Mutating a nanobody against a Desulfosporosinus DNA replication protein

The target, a DNA replication protein from Desulfosporosinus (possibly one domain of it): MHKGVINYLKLWPELIKSESDAKGFLLLGNPGVGKTMLASIIAKDMLDKGVQVVFVSSADLLAELRDAQFRKNESGMEAKIETLAKAQALILDDVGKEKPTEWVQAMYYRLIDLRYRANLLTGFTTNYYPKPLEERLGDYGEATVSRILGMTVDHLLFAKDFDHRTKKD

The starting nanobody, numbered sequentially rather than by an antibody scheme: QVQLAETGGGLVQPGGARTLSCAASESIFIIVIMGWYRQAPGKPRELVAEIYPAGVTNYGDSLKGRFTISRDNAANTVNLQMNNLAPEDTALYYCNALVLTDYGFEDYWGQGTQVTVSS

Predicted starting complex, target first:
């Protein structure tokens, strides 16, 4: 198992109760390197220790937001965003897979910003480095990624090439 | 761009101790890992120790608890305390930083500082 994930498993029970402003994790890596499985292992440990973790596919959330916008039910989805924003722990899987519409971008940013400001434990997985991720998240991308990085700066976990030792090209 | 400045090398007697220090320049990017590598004559470069911002450490297989790495995140410095030094520890010691940039992870290296263990 990834060394960073093993260490996060040891640390998160104290982190969630702490004053740390970097409680979350960010799993970076190419498709198929097991990021979702690693995030699921963390979520299972949270459940086993009595923490109510919400595990959400980012693509599914964005699809729900798009459907709500199409059906003119933005207020219903705003209530769902507020509920996710208050979850004790939240894991957003596969961030950046789709480019959202402007309203969807704003709702996604709102979720991240609310959790950032409330200092709540939030985990992420993504295939994209910071700048490509900003571009995929649209007009709110820079602000969204800045908050993701701030929430996860102590636990940037990457799933390939032994986490380091890769020569730059 | 990150520049790394090593200090603390020199001649040490067998059984002695020495502390290496490395300071990283300011960066707009996140320094994910800082660490030390070494290269002895005729051997490949090998990991000595590395440390994450949260204080998680990893050591090379051959060091058996003789070395301790520590990190001051506010000063962007990393220290390597080396105890019970032996001739096999003679090497050029390199500071390393792994940085998350906009487009990928990049390694930065210092120039190296020589540690020589001899009677």
């Amino acid at each position: 198992m990834h060394k960073g994930v093993i260490n996060y498993l040891k640390l998160w029970p104290e982190l969630i109760k702490s004053e740390s402003d970097a409680k979350g994790f960010l799993l970076l890596g190419n498709p198929g390197v097991g990021k979702t499985m690693l995030a699921s292992i963390i979520a299972k440990d949270m459940l086993d220790k009595g923490v109510q973790v919400v595990f959400v596919s980012s693509a599914d959330l964005l699809a729900e937001l798009r459907d709500a916008q199409f059906r003119k039910n933005e207020s219903g989805m705003e209530a769902k965003i507020e509920t996710l924003a208050k979850a004790q722990a939240l894991i957003l899987d596969d961030v950046g897979k789709e480019k959202p519409t402007e309203w969807v971008q704003a709702m996604y940013y709102r979720l991240i910003d609310l959790r950032y400001r409330a200092n709540l434990l939030t985990g992420f997985t993504t295939n994209y480095y910071p700048k490509p991720l900003e571009e995929r998240l649209g007009d709110y991308g820079e602000a969204t990624v800045s908050r993701i990085l701030g929430m996860t700066v102590d636990h940037l976990l990457f799933a390939k090439d032994f986490d380091h030792r890769t020569k730059k090209d | 761009q990150v520049q790394l400045a090593e200090t603390g090398g020199g001649l040490v007697q067998p059984g002695g101790a020495r502390t290496l220090s490395c300071a990283a320049s300011e960066s707009i990017f996140i320094i994910v890992i800082m660490g030390w590598y070494r290269q002895a004559p005729g051997k490949p470069r090998e990991l000595v120790a590395e440390i994450y911002p949260a204080g998680v450490t990893n050591y090379g297989d051959s060091l058996k608890g003789r070395f301790t790495i520590s990190r001051d995140n506010a000063a962007n410095t990393v220290n390597l305390q080396m105890n019970n030094l032996a001739p096999e520890d003679t090497a050029l010691y390199y500071c390393n930083a792994l940085v998350l940039t906009d487009y990928g992870f990049e390694d930065y290296w210092g120039q190296g500082t020589q540690v020589t263990v001899s009677s």

All structures and outcomes here are unverified computational predictions, not measurements.

The first variant changed the binder's asparagine 58 to aspartate, leucine 98 to phenylalanine and glycine 104 to methionine. Put simply, it was predicted to stick far less tightly than the starting sequence, which remained the working design. Asn58 had hydrogen-bonded to target Lys3, and Leu98 had rested against target Phe158. A bulkier ring may have crowded that spot, but the variant could not be placed reliably, leaving its contacts unknown.

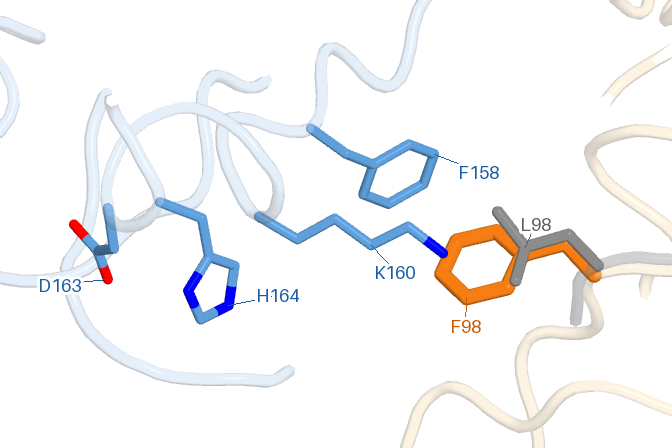
Leucine 98 to phenylalanine near target Phe158, with the old side chain gray, the new one orange and target residues blue. The close-ups each come from a single predicted structure, whose polar contacts are dashed; the text follows the consensus of the predictions, so the two can differ.

Next came isoleucine 28 to asparagine and tyrosine 103 to glutamate. Against the working design, these sharply lowered predicted affinity. Binder Ile28 had no consistent contact, whereas Tyr103, in the CDR3 loop, had lain against target Lys131 and Pro132. Glutamate might seem a natural partner for lysine, but it lacks a ring's broad packing surface. No dependable pose emerged.

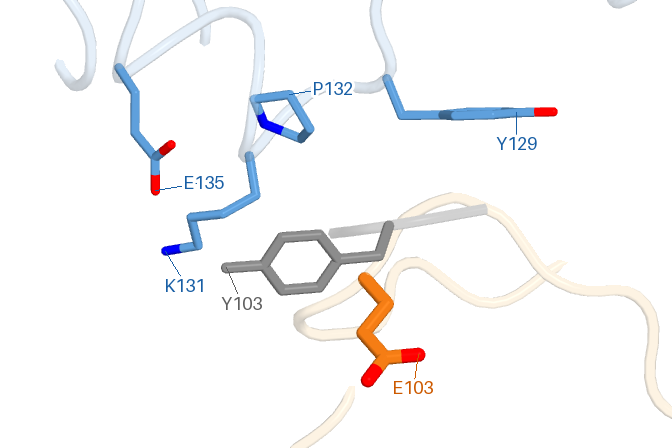
Tyrosine 103 to glutamate near target Lys131 and Pro132.

With leucine 100 to threonine, leucine 101's introduction in place of threonine, and tyrosine 108 to serine, the binder was expected to bind far less avidly. Its placement became uncertain. Of the three original residues, only Leu100 had made substantial contact, with target Leu28, Tyr129 and Pro130. Shorter, more polar threonine probably filled that hydrophobic patch poorly.

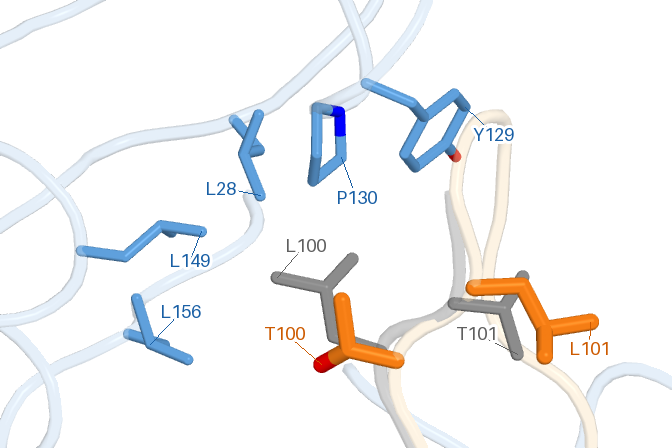
Leucine 100 to threonine and threonine 101 to leucine, overlaid on the earlier pose near target Leu28, Tyr129 and Pro130.

Changing tyrosine 103 to tryptophan and phenylalanine 105 to serine made the modelled binder stick much less tightly. Phe105 had covered target Leu28, Tyr129 and Phe158, a greasy surface that serine is ill suited to bury. Tryptophan also enlarged the ring beside target Lys131. Without a trustworthy pose, either could have been responsible.

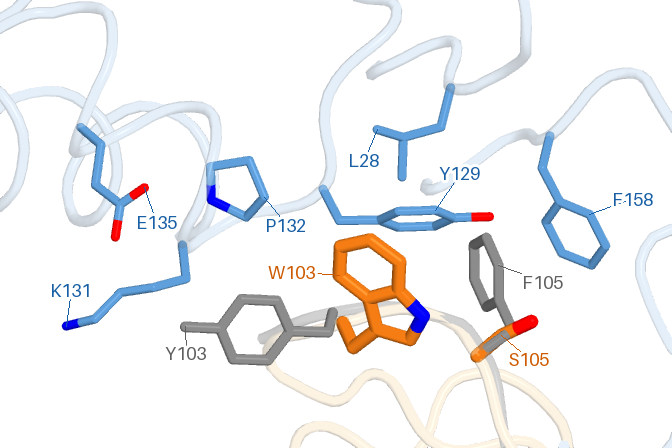
Tyrosine 103 to tryptophan and phenylalanine 105 to serine, overlaid on the earlier pose near target Lys131 and Phe158.

Proline 53 to arginine, threonine 57 to alanine and glycine 104 to glutamate together raised predicted affinity greatly, and this variant became the working design. In CDR2, Pro53 had only grazed target Val153 and Asp154. Arginine lay against both and formed a salt bridge with Asp154, the likeliest source of the gain, since position 57 stayed out of contact and 104 still only brushed target Tyr129. Elsewhere, binder Glu50 gained a salt bridge to target Lys3 as Asn58 lost its hydrogen bond, and binder Tyr37 and Asp107 reached target Thr166 and His164, respectively.

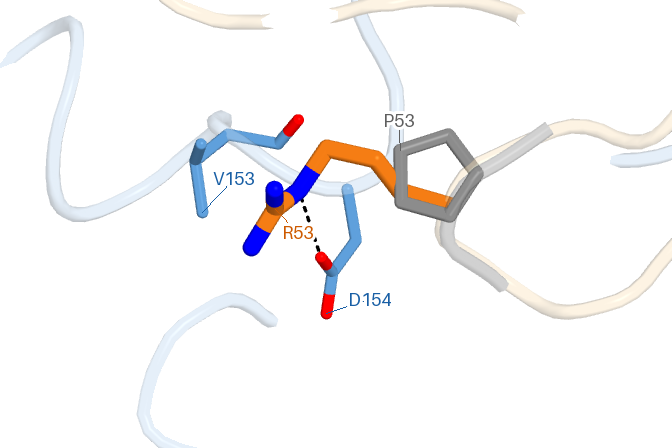
Proline 53 to arginine beside target Val153 and Asp154.

With isoleucine 30 to threonine, asparagine 58 to lysine and tyrosine 103 to phenylalanine, modelled binding was far less avid, and the pose unresolved. Ile30, in CDR1, had touched target Val153 and Leu156, hydrophobic partners less suited to threonine. Lysine may have been repelled by target Lys3, while phenylalanine removed only a hydroxyl.

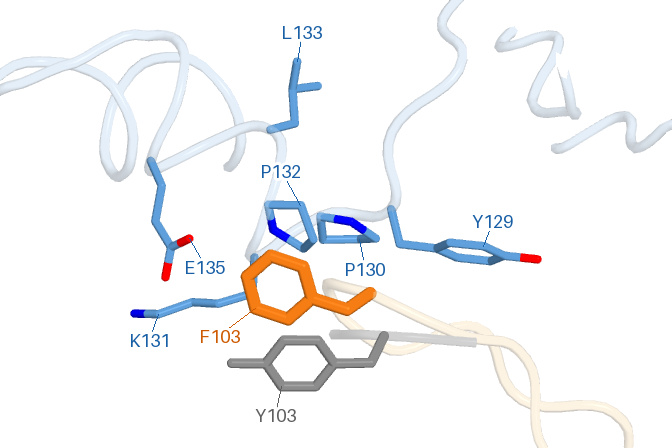
Tyrosine 103 to phenylalanine, overlaid on the earlier pose near target Lys131 and Pro132.

Phenylalanine 29 to tyrosine and tyrosine 52 to aspartate made the binder stick more tightly in the prediction, and both joined the working design. Neither new residue touched the target consistently, and Tyr52 had only skimmed target Lys3, Asn7 and Phe162, so direct contacts did not explain the gain. The loops may have settled differently: binder Ile33 and Leu100 picked up target Phe158 and Leu28, respectively, and Asn58 regained its hydrogen bond to Lys3 while Glu50 lost its salt bridge.

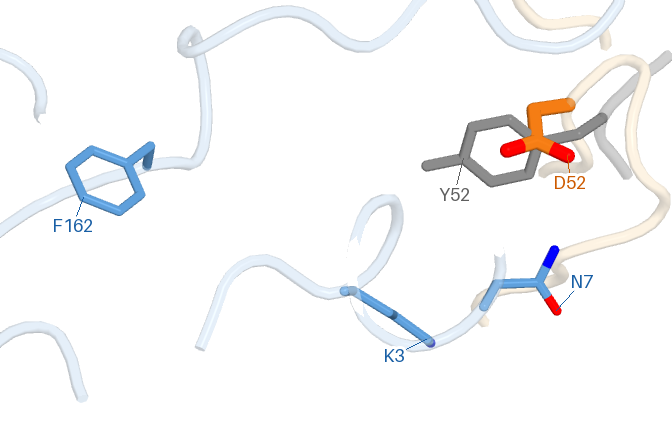
Tyrosine 52 to aspartate near target Lys3, Asn7 and Phe162.

Arginine 53 to histidine, leucine 100 to valine and aspartate 102 to glycine steeply lowered expected affinity, leaving no credible pose. Histidine, shorter and mostly neutral, could hardly replace arginine's salt bridge or its hydrogen bond to the target Val153 backbone. Valine shortened a hydrophobic contact. Asp102 had bonded to target Lys131 backbone to backbone, which glycine can also do, though it might loosen the loop.

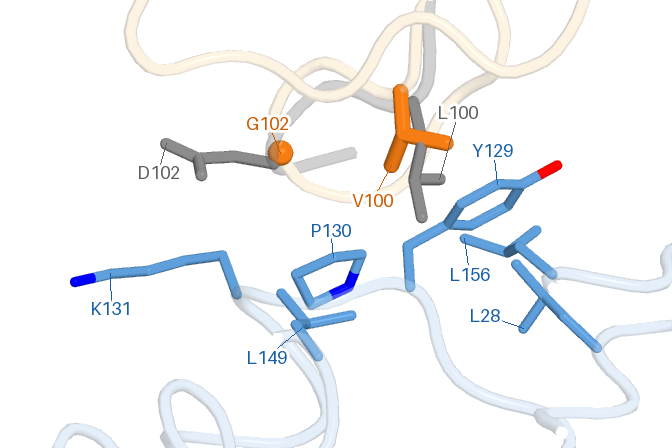
Leucine 100 to valine and aspartate 102 to glycine, overlaid on the earlier pose near target Leu28, Pro130 and Lys131.

With aspartate 52 back to tyrosine, arginine 53 to proline and glutamate 104 to glycine, the binder was predicted to bind far less avidly. Proline still touched target Asp154 but made neither the salt bridge nor the backbone hydrogen bond, and binder Asn58 lost its bond to target Lys3. New contacts from binder Ile33 and Leu98 to target Arg165 evidently did not compensate. Positions 52 and 104 made marginal contact at most, which again pointed to arginine without isolating it.

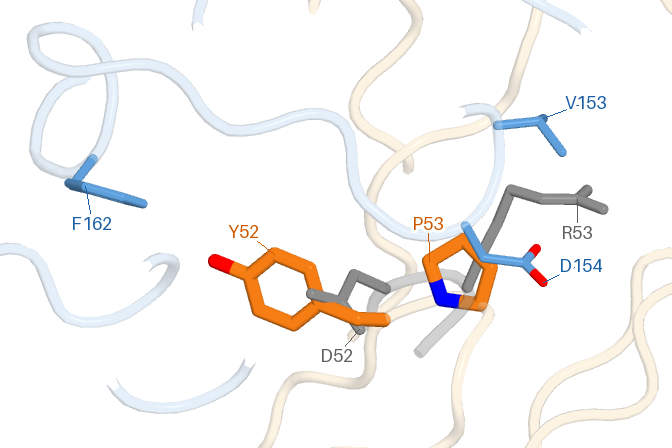
Arginine 53 to proline and aspartate 52 to tyrosine near target Val153, Asp154 and Phe162.

Arginine 53 to histidine, asparagine 58 to lysine and leucine 100 to phenylalanine made the modelled binder stick far less tightly. No reliable placement was found. Besides giving up arginine and putting a positive charge near target Lys3, this variant asked a rigid ring to fit where leucine had nestled among target Leu28, Tyr129, Pro130 and Leu156.

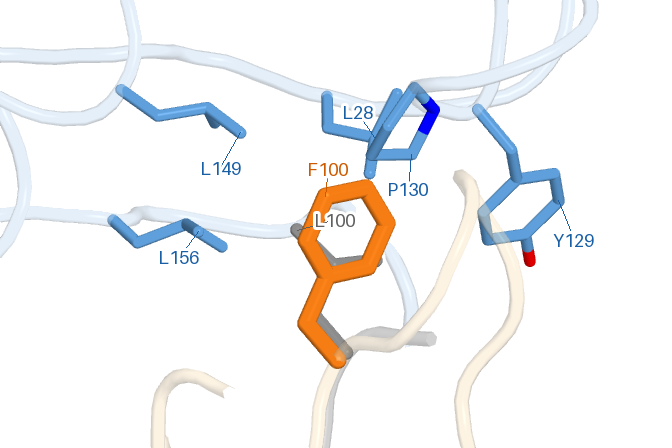
Leucine 100 to phenylalanine, overlaid on the earlier pose near target Leu28, Tyr129, Pro130 and Leu156.

Relative to the working design, isoleucine 30 to tryptophan and alanine 54 to threonine greatly lowered computed affinity. Ile30 had sat against target Leu149 and Val153, and Ala54 had lightly touched target Asn7, Leu11, Asp154 and His155. Either larger side chain might have disturbed the fit, but the pose was too uncertain to tell.

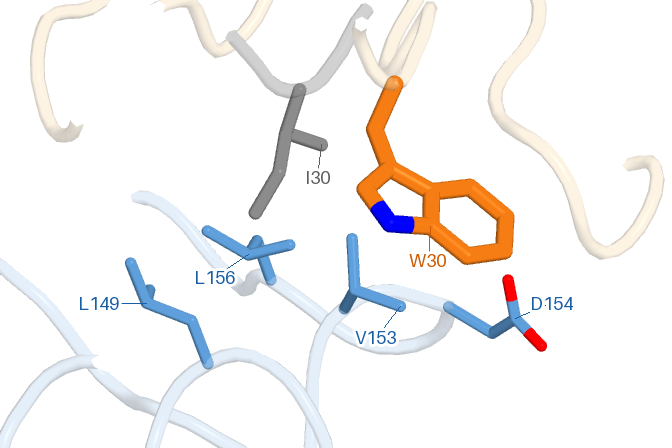
Isoleucine 30 to tryptophan near target Leu149 and Val153.

With isoleucine 30 to tyrosine, leucine 100 to isoleucine and threonine 101 to tryptophan, expected binding was much less avid, with no dependable pose. Isoleucine matches leucine in size but branches nearer the backbone, so shape may have mattered at position 100. The two added rings, one where Thr101 had merely grazed target Pro130, confounded that reading.

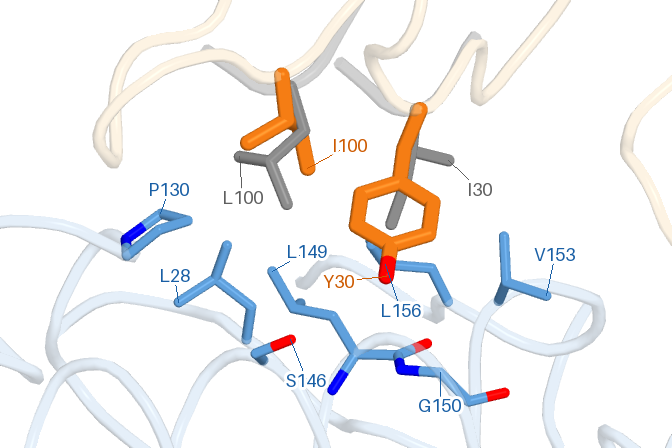
Leucine 100 to isoleucine and isoleucine 30 to tyrosine, overlaid on the earlier pose near target Leu28, Pro130, Leu149 and Val153.

Leucine 100 to valine and aspartate 102 to glutamine left the binder predicted to stick far less tightly, and its position unclear. Valine probably reached less of the patch around target Leu28, while glutamine removed a negative charge beside target Lys131. Both changes fell in one short stretch of CDR3, and their effects could not be separated.

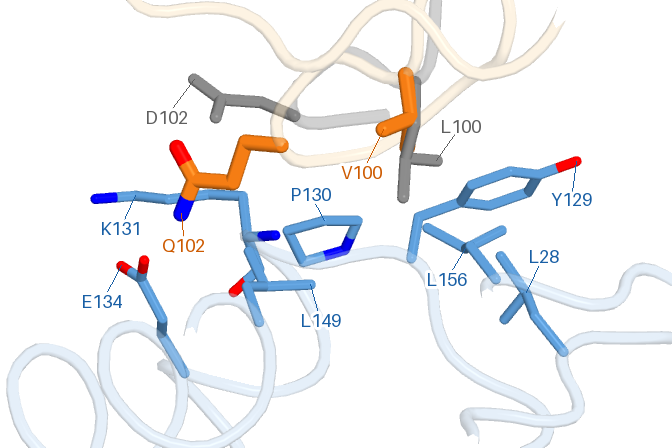
Leucine 100 to valine and aspartate 102 to glutamine, overlaid on the earlier pose near target Leu28 and Lys131.

Isoleucine 30 to tyrosine, tyrosine 103 to valine and phenylalanine 105 to leucine markedly lowered predicted affinity. Tyr30 kept isoleucine's partners, so a ring could fit there. Val103, however, lost target Pro132 and scarcely reached Lys131. Leu105 kept target Tyr129 and Phe158 and added Phe162, but lost Leu28 and Leu156. Binder Ile33 and Leu98 also left Phe158, although Leu100 reached it, and Asn58 lost its hydrogen bond. Packing had apparently thinned overall.

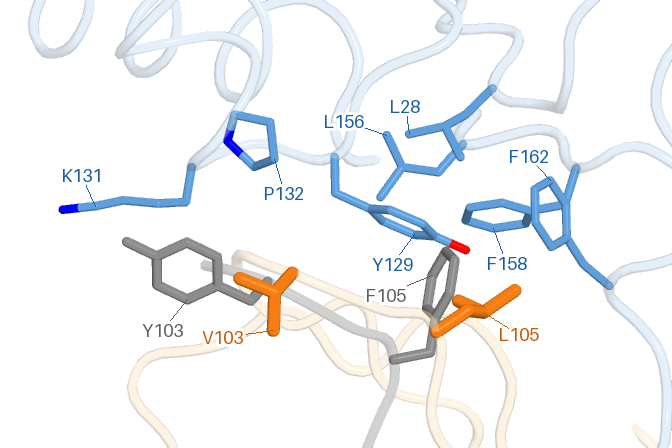
Phenylalanine 105 to leucine and tyrosine 103 to valine near target Tyr129, Lys131, Pro132 and Phe158.

With arginine 53 to serine, valine 56 to aspartate and leucine 100 to glutamine, the modelled binder bound far less avidly and could not be positioned with confidence. Serine could not form the salt bridge, aspartate put a charge where valine had rested on target Asn7, and glutamine offered a polar amide to a hydrophobic patch. Any of these could have contributed.

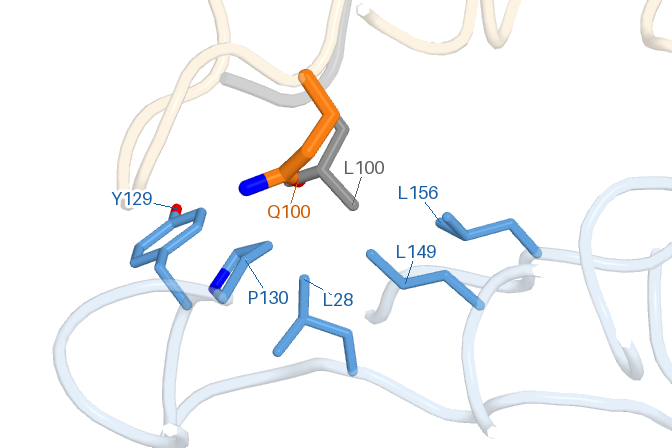
Leucine 100 to glutamine, overlaid on the earlier pose near target Leu28, Tyr129 and Leu156.

Alanine 57 to leucine and phenylalanine 105 to valine left the binder predicted to stick about as before, and neither was kept. Position 57 remained out of contact. Val105 held target Tyr129 and Phe158 but lost Leu28 and Leu156, while binder Ile33 lost Phe158 and Leu100 lost Leu156. A ring at 105 therefore seemed dispensable, casting more suspicion on position 103 in the earlier variant containing Leu105.

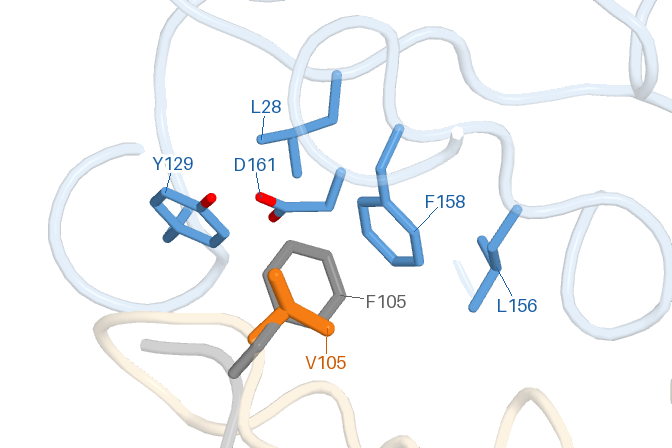
Phenylalanine 105 to valine near target Leu28, Tyr129, Leu156 and Phe158.

The best design carried Tyr29, Asp52, Arg53, Ala57 and Glu104, and was predicted to bind far more tightly than the start, with a confidently modelled interface: QVQLAETGGGLVQPGGARTLSCAASESIYIIVIMGWYRQAPGKPRELVAEIDRAGVANYGDSLKGRFTISRDNAANTVNLQMNNLAPEDTALYYCNALVLTDYEFEDYWGQGTQVTVSS

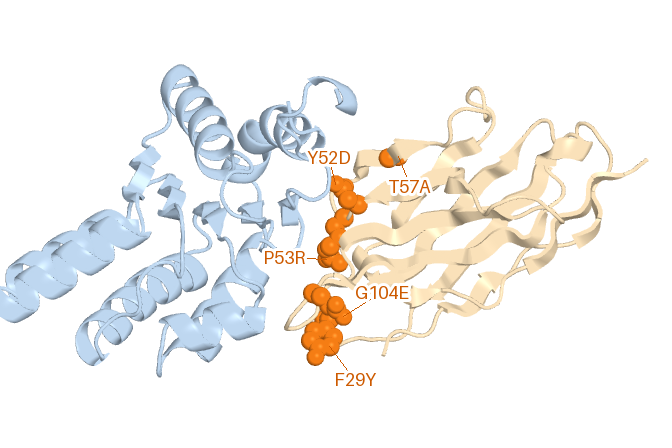
The whole final complex, with the target pale blue, the binder pale orange and side chains that differ from the start as orange spheres.

The predictions favor a binder that covers the target's hydrophobic surface and adds polar bonds around it. Binder Leu100 and a hydrophobic residue at 105, phenylalanine or valine, serve the patch formed by target Leu28, Tyr129, Pro130, Leu156 and Phe158, supported by binder Val32, Ile33 and Leu98. Binder Ile30 covers target Leu149 and Val153. Around these, the predictions favor binder Arg53 against target Asp154 and the Val153 backbone, Val56 against Asn7, Asn58 against Lys3, and Asp102 with Tyr103 along Lys131 and Pro132.

They discourage replacing binder Ile30, Arg53, Leu100 or Tyr103, even with similar residues, placing a charge at 58, or putting polar side chains on the hydrophobic patch. Because every variant combined mutations, these preferences remain inferences about individual positions.